Student: One exposed phenylalanine, set in a loop, stands out on the target, ribosome-binding factor A from bacteria, a protein that helps the small ribosomal subunit mature. I have the target and a 64-residue minibinder of two helices that leans on that ring.
Target sequence: MSRQDKVAEAIRQEVSIIIHDKLKDPRVGFVTITNVEITHDLRFAKIFFSVLGNEEAYTKTKLALDSSLGFIRKLTAQRLNLRFAPEIAFYEDRSSEYSVRIEEILNQIKEHNEQDEPKKSRRSDKKT
Starting binder: GEEEKRERKRELQKAFKKIYFPISELYLEFKRKGLLTGEIEERFKSMMIGAKRAYDALQKLIEQ

Modelled complex:
């Protein structure tokens, strides 16, 4: 495992913890930090995240993470004892198979909840 | 009232994030180590999806 890979994974883990423990913004959804790519000079890190939910969940989460960039950047560098805090940017990871599948399943649940009750109560009154 | 409803939504979000975060981190760790065979991977995915389904349903109940 290269030094870049080790630093990238350390950043992924610390950013994940910071988001969970320190960000109180309710717009932050069910976030998974899926990957970090860092430049060979360790100056810039792309932080990829996925969210369980629909487009609104991604948009709200992205806004919250972006508004907290400076805080996350400083705390990550502090916890990892980095001489220079890398610049960070958050990118949505929608290529994950479970992210796409989850959104489809959640949409199906929404439609069932809204339409099932009238149908079920009408059909079950006979039960034969 | 509205204050109690807002507090319930916040506590629900907090509780489900505490459930979701460690599961998602274990999923990534085991995936990197090649320990997620087909059945095991599906069980992890089912846990994460199930948590989200329950969370969304409970959020809708509080909103009503």
């Amino acid at each position: 495992m290269s030094r870049q890979d080790k630093v990238a994974e350390a950043i992924r883990q610390e950013v994940s913890i910071i988001i969970h423990d320190k960000l109180k913004d309710p717009r932050v959804g069910f976030v998974t930090i899926t990957n970090v790519e860092i430049t060979h000079d360790l100056r810039f890190a792309k932080i990829f995240f996925s969210v369980l939910g629909n487009e609104e969940a991604y948009t709200k989460t992205k806004l919250a993470l972006d508004s907290s960039l400076g805080f996350i950047r400083k705390l990550t560098a502090q916890r990892l004892n980095l001489r220079f805090a890398p610049e960070i940017a958050f990118y949505e990871d929608r290529s994950s198979e479970y992210s796409v599948r989850i959104e489809e399943i959640l949409n199906q649940i929404k439609e069932h909840n809204e339409q099932d009750e009238p149908k079920k109560s009408r059909r079950s009154d006979k039960k034969t | 009232g509205e204050e109690e409803k807002r507090e319930r939504k916040r506590e629900l979000q907090k509780a489900f994030k505490k459930i979701y975060f460690p599961i998602s981190e274990l999923y990534l760790e085991f995936k990197r180590k090649g320990l997620l065979t087909g059945e095991i991977e599906e069980r992890f995915k089912s846990m994460m999806i199930g948590a989200k389904r329950a969370y969304d349903a409970l959020q809708k109940l509080i909103e009503q």
How does the binder hold on?

Tutor: The phenylalanine is the target's F30, and the binder's F16, Y20, K52 and Y55 all pack on it. Helix 1 also places F21 against the target's S16, I17 and H20, while E25 and R32 form salt bridges with the target's R12 and E9. On helix 2, I49 packs on I102 and I105. Every structure and outcome we discuss is computed by a prediction model, not measured, and real binding may differ.

Student: Take a variant with two substitutions, R32Y and K52R. R32, on helix 1, holds the salt bridge with the target's E9; K52, on helix 2, packs on F30 and L52. What happens?

Tutor: It underperforms the starting design in silico by a wide margin, so the start remains the working design. The model no longer settles on a trustworthy binding arrangement, so there are no new contacts to read. Tyrosine lacks the positive charge that pairs with E9, which may contribute, but the two substitutions are not separated.

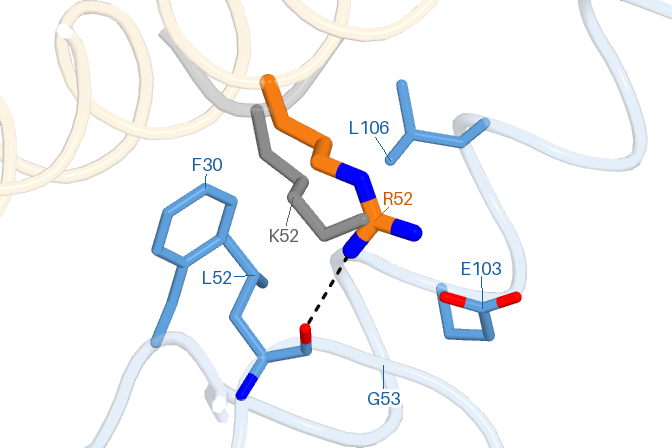
Close-up of K52R, with the target's F30, L52, G53, E103 and L106. In every panel, a dashed line is a polar contact in that particular model; the description keeps to bonds found in a majority of the models.

Student: Now D56L alone. D56 is on helix 2 and has no steady contact with the target.

Tutor: Predicted affinity falls steeply, and the working design stays unchanged. Again the binding arrangement is lost. Since D56 touches nothing on the target, contacts don't explain the drop; it suggests only that a large greasy side chain is a poor replacement for a charged one here.

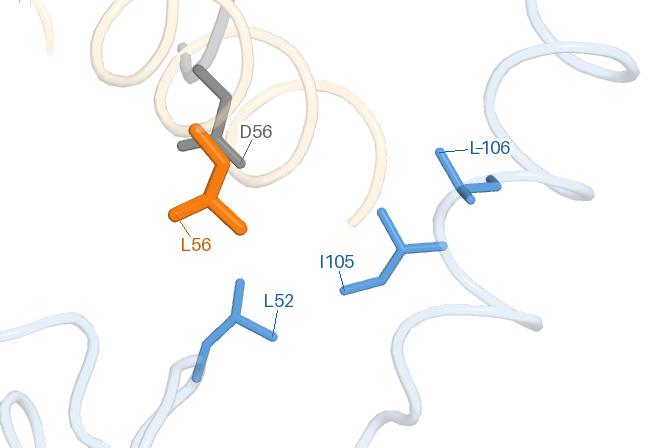
Close-up of D56L, with the target's L52, I105 and L106.

Student: What about R10Y, near the start of helix 1? R10 makes no steady target contact either.

Tutor: Predicted affinity stays about level, so R10Y is not carried forward. The new Y10 packs on the target's K24, but elsewhere the binder's Y27 lets go of Y98. One contact gained and one lost may roughly cancel.

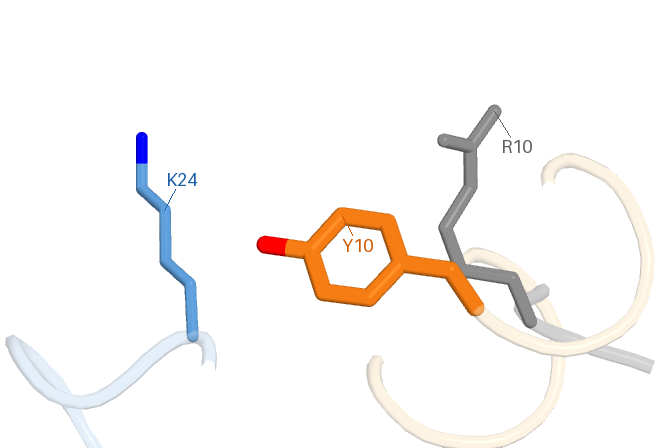
Close-up of R10Y, with the target's K24.

Student: Next, Q13R with F16I, both on helix 1. Q13 hydrogen-bonds to the backbone of the target's P26, and F16 packs on F30.

Tutor: The pair performs on a par with the working design in silico and is set aside. R13 packs on P26 instead of hydrogen-bonding there, and I16 still packs on F30. L28 gains T34, while E25 loses its hydrogen bond to S16. Isoleucine is greasy too, which probably lets it stand in for phenylalanine against F30.

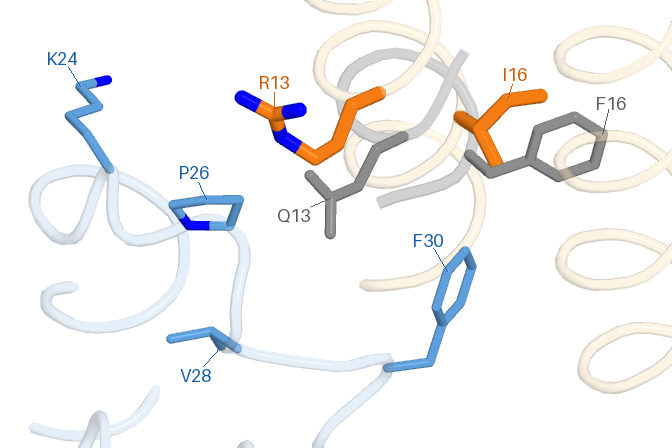
Close-up of Q13R and F16I, with the target's K24, P26, V28 and F30.

Student: Then K17S and K60D. K17, on helix 1, hydrogen-bonds to the backbone of the target's V28 and packs on that residue; K60, late in helix 2, has no steady contact.

Tutor: There is little to choose between this variant and the working design, which stays in place. S17 only grazes H20, and D60 remains free of the target. Two hydrogen bonds also go: Q13 to the backbone of P26, and E25 to S16. Serine is probably too short to replace lysine's contacts, yet the prediction tolerates their loss here.

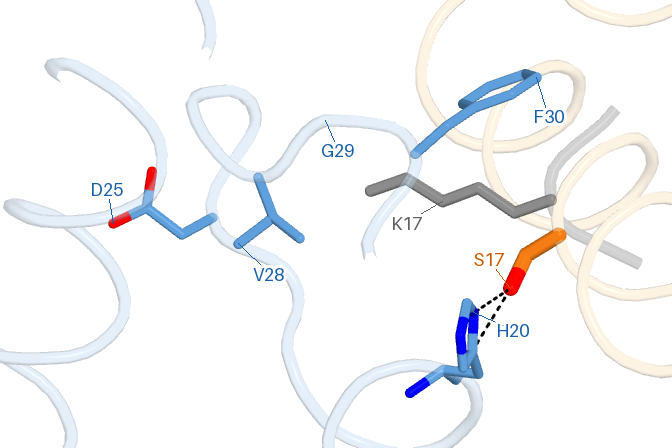
Close-up of K17S, with the target's H20, D25, V28, G29 and F30.

Student: Back to position 10, this time with R10E. That reverses the charge of a residue that has no steady contact.

Tutor: Predicted affinity barely moves, and the working design keeps its arginine. E10 has no steady contact either. With tyrosine also tolerated, position 10 looks permissive, probably because little there depends on the target.

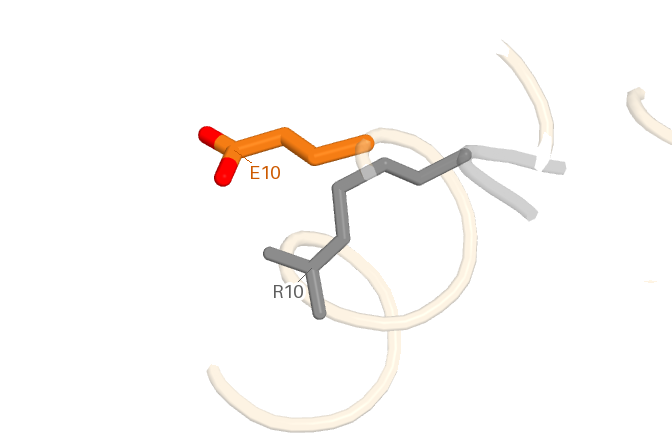
Close-up of R10E, with no target residue near enough to be drawn.

Student: K52H, on its own, changes the helix 2 lysine that packs on F30 and L52.

Tutor: It matches the working design in silico without displacing it. H52 packs on the same two target residues, though Y27 loses Y98. Histidine's ring can plausibly replace the lysine chain against this greasy patch.

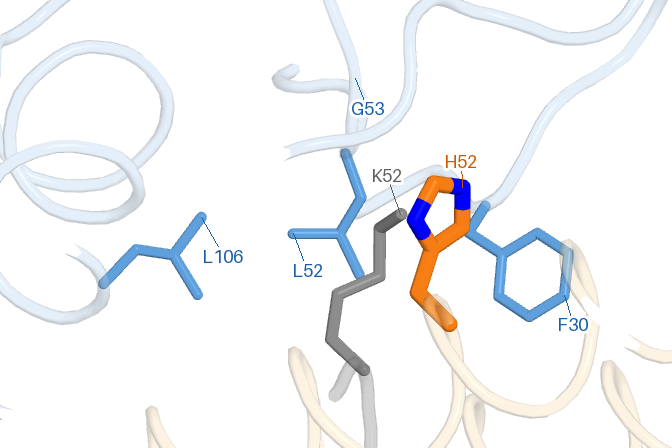
Close-up of K52H, with the target's F30, L52, G53 and L106.

Student: Now G38P, at the start of helix 2, together with A57E, further along it. Neither old residue has a steady target contact.

Tutor: Predicted affinity rises, so both substitutions are carried forward. Yet neither P38 nor E57 touches the target steadily, and Y27 loses Y98, so the contacts don't account for the gain. Proline is stiffer than glycine and may steady the binder itself, but the pair arrives together and neither can take the credit.

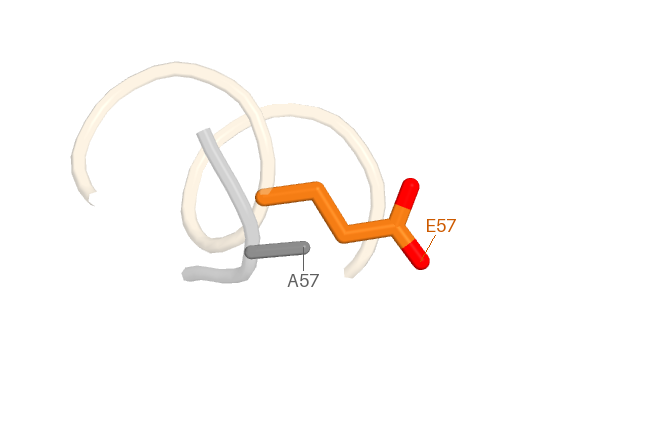
Close-up of A57E, with no target residue near enough to be drawn.

Student: Starting from the design with P38 and E57, try I19A on helix 1 and A54S on helix 2. Neither position has a steady contact.

Tutor: This variant falls far behind the working design in silico, and neither substitution is kept. A19 and S54 still make no steady contact, and S24 even gains packing on the target's T32. The contacts offer no explanation.

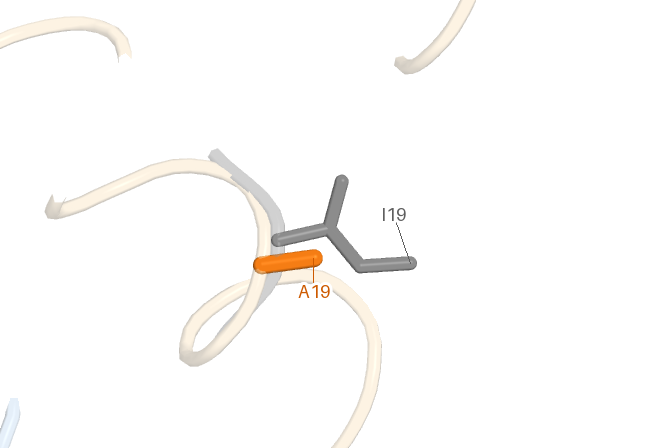
Close-up of I19A, the old binder laid onto the new pose, with no target residue near enough to be drawn.

Student: And I19A with G50A? G50 is on helix 2, and it too lacks a steady target contact.

Tutor: Predicted affinity drops heavily, leaving the working design as it was. The binder shifts on the target and Y27 regains Y98, but A19 and A50 touch nothing steadily. That regained contact clearly doesn't rescue the prediction, and the cause stays open.

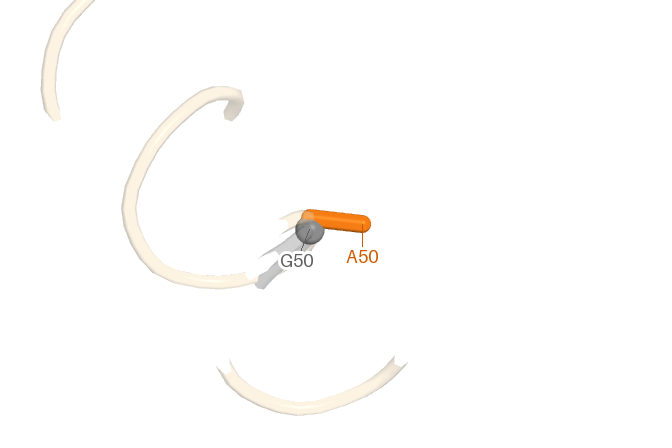
Close-up of G50A, the old binder laid onto the new pose, with no target residue near enough to be drawn.

Student: Consider K17E with M48T. K17 hydrogen-bonds to the backbone of V28, and M48, on helix 2, just brushes L52.

Tutor: The variant underperforms badly in silico and is dropped. No dependable arrangement remains to show what E17 or T48 would touch. Glutamate reverses lysine's charge, which may be harder to accommodate than the neutral serine seen earlier, but M48T could share the blame.

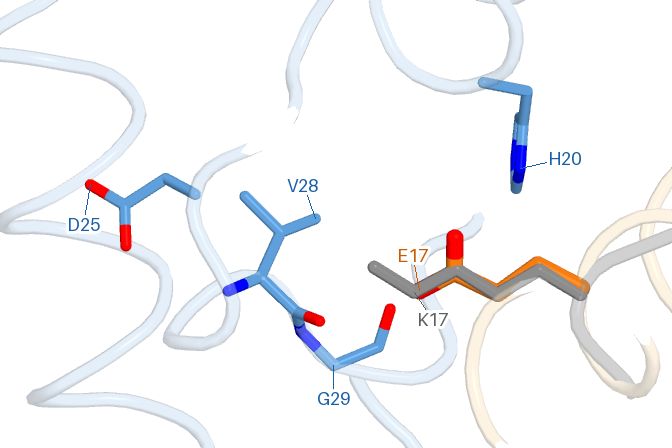
Close-up of K17E, the variant laid onto the earlier design's pose, with the target's H20, D25, V28 and G29.

Student: What of F21K and K52L? F21 packs on the target's S16, I17 and H20, and K52 on F30 and L52.

Tutor: A large fall in predicted affinity follows, and the working design holds. The model cannot place this variant reliably. Putting a charged lysine where an aromatic ring packs is a likely cause, though K52L is not tested apart from it.

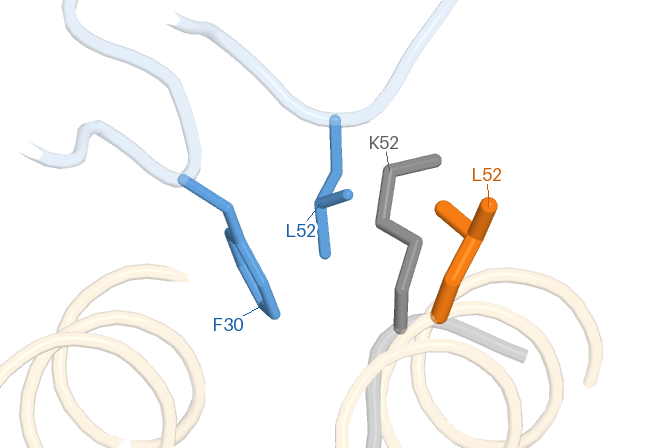
Close-up of K52L, the variant laid onto the earlier design's pose, with the target's F30 and L52.

Student: Two helix 1 residues change next: K17Y, losing the lysine bonded to V28's backbone, and R32A, losing the arginine that packs on E9 and forms a salt bridge with it.

Tutor: It trails the working design by a wide margin in silico, so K17 and R32 stay. Once more the predicted complex is not trustworthy. Alanine cannot pair with E9's charge, which fits the poor result for R32Y, but each time another substitution came along.

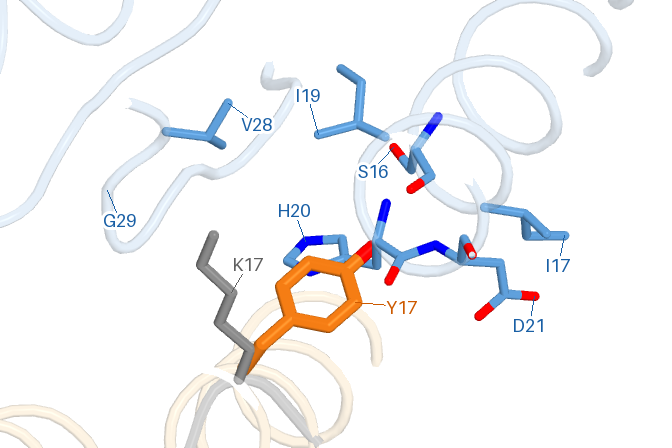
Close-up of K17Y, the variant laid onto the earlier design's pose, with the target's S16, I17, I19, H20, D21, V28 and G29.

Student: I19A again, now with K31L near the end of helix 1. Neither I19 nor K31 has a steady contact.

Tutor: Predicted affinity rises, and the working design now takes in A19 and L31. L31 packs on the target's E97, Y98 and R101, while A19 stays clear. The binder shifts: Y27 regains Y98, K17 packs on V28 and S24 hydrogen-bonds to T32, while Y20 loses its hydrogen bond to T32, E25 its bond to S16 and L28 its packing on T32. Leucine's greasy side chain probably suits packing beside Y98, though the credit belongs to the pair. The result also shows that I19A is not ruinous in every setting.

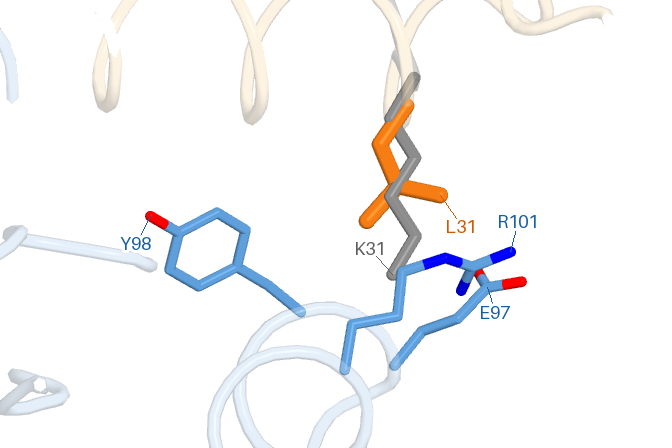
Close-up of K31L, the old binder laid onto the new pose, with the target's E97, Y98 and R101.

Student: With those in place, try Y27A and R53D. Y27 packs on Y98 and R101; R53, on helix 2, packs on I109 and H112 and forms a salt bridge with D116.

Tutor: Predicted affinity collapses, and both old residues stay. No reliable arrangement survives. R53D sets a negative charge where a positive one paired with the acidic D116, and Y27A removes an aromatic ring; either could be responsible.

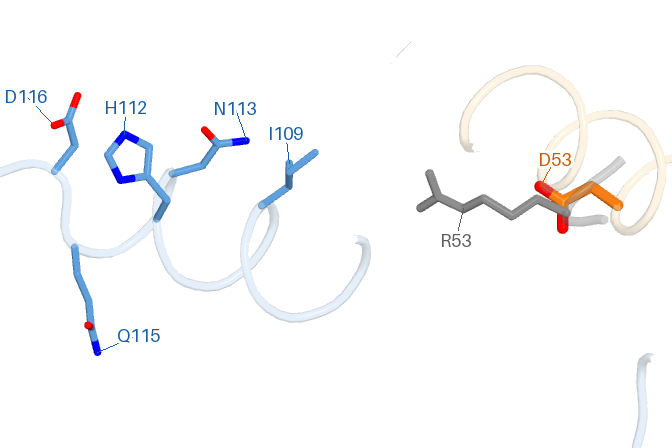
Close-up of R53D, with the target's I109, H112, N113, Q115 and D116.

Student: And K9L, early in helix 1, where the lysine has no steady contact?

Tutor: This variant outperforms the working design in silico, so L9 is kept. L9 itself has no steady target contact. E25 regains its hydrogen bond to S16 and L28 packs on R12, but Q13 loses P26 and F16 loses F30. With gains and losses mixed, the contacts don't settle why.

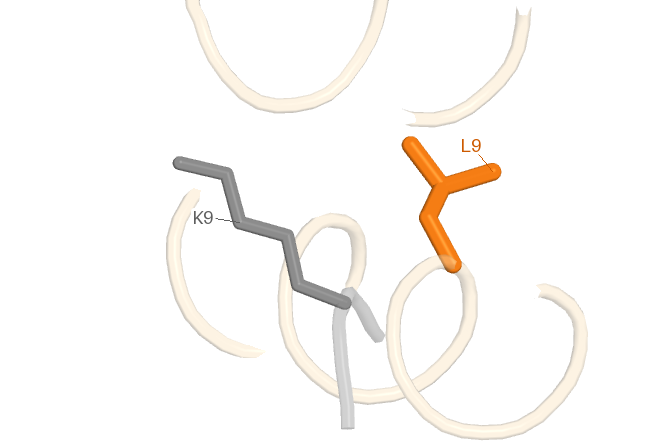
Close-up of K9L, the old binder laid onto the new pose, with no target residue near enough to be drawn.

Student: Where does that leave the design overall?

Tutor: The last working design is the best of all, with predicted affinity far above the start. It carries K9L, I19A, K31L, G38P and A57E.
Final binder: GEEEKRERLRELQKAFKKAYFPISELYLEFLRKGLLTPEIEERFKSMMIGAKRAYDELQKLIEQ

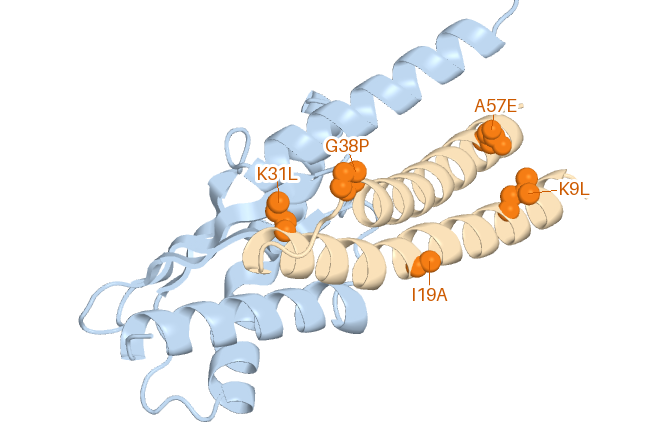
The whole final complex, with the side chains that differ from the start shown as spheres.

Student: So what does this target want from a binder?

Tutor: The predictions favor a greasy, aromatic-rich face on helix 1, framed by matched charges. F21 fills the site by S16, I17 and H20, and a lysine there is a poor bet. Y20 packs on F30 and L52, and Y27 and L31 cover Y98 and R101. Among the charges, E25 pairs with R12, R32 with E9, E41 with R101 and R53 with D116. Keeping R32 and R53 positive looks prudent, though their replacements were never tested alone.

On helix 2, I49 offers a greasy surface to I105 and I109, joined by M48 and K45 at I105. Position 52 should keep packing on F30 and L52; lysine and histidine both manage it, while arginine and leucine appear only in failed pairs. At 17, lysine reaches V28's backbone; serine is tolerated, but glutamate and tyrosine are doubtful.

Away from the contacts, position 10 is forgiving, but D56 is best not made leucine, and A54S and G50A deserve caution. K9L helps in the prediction without touching the target, so a residue's value isn't always visible at the interface.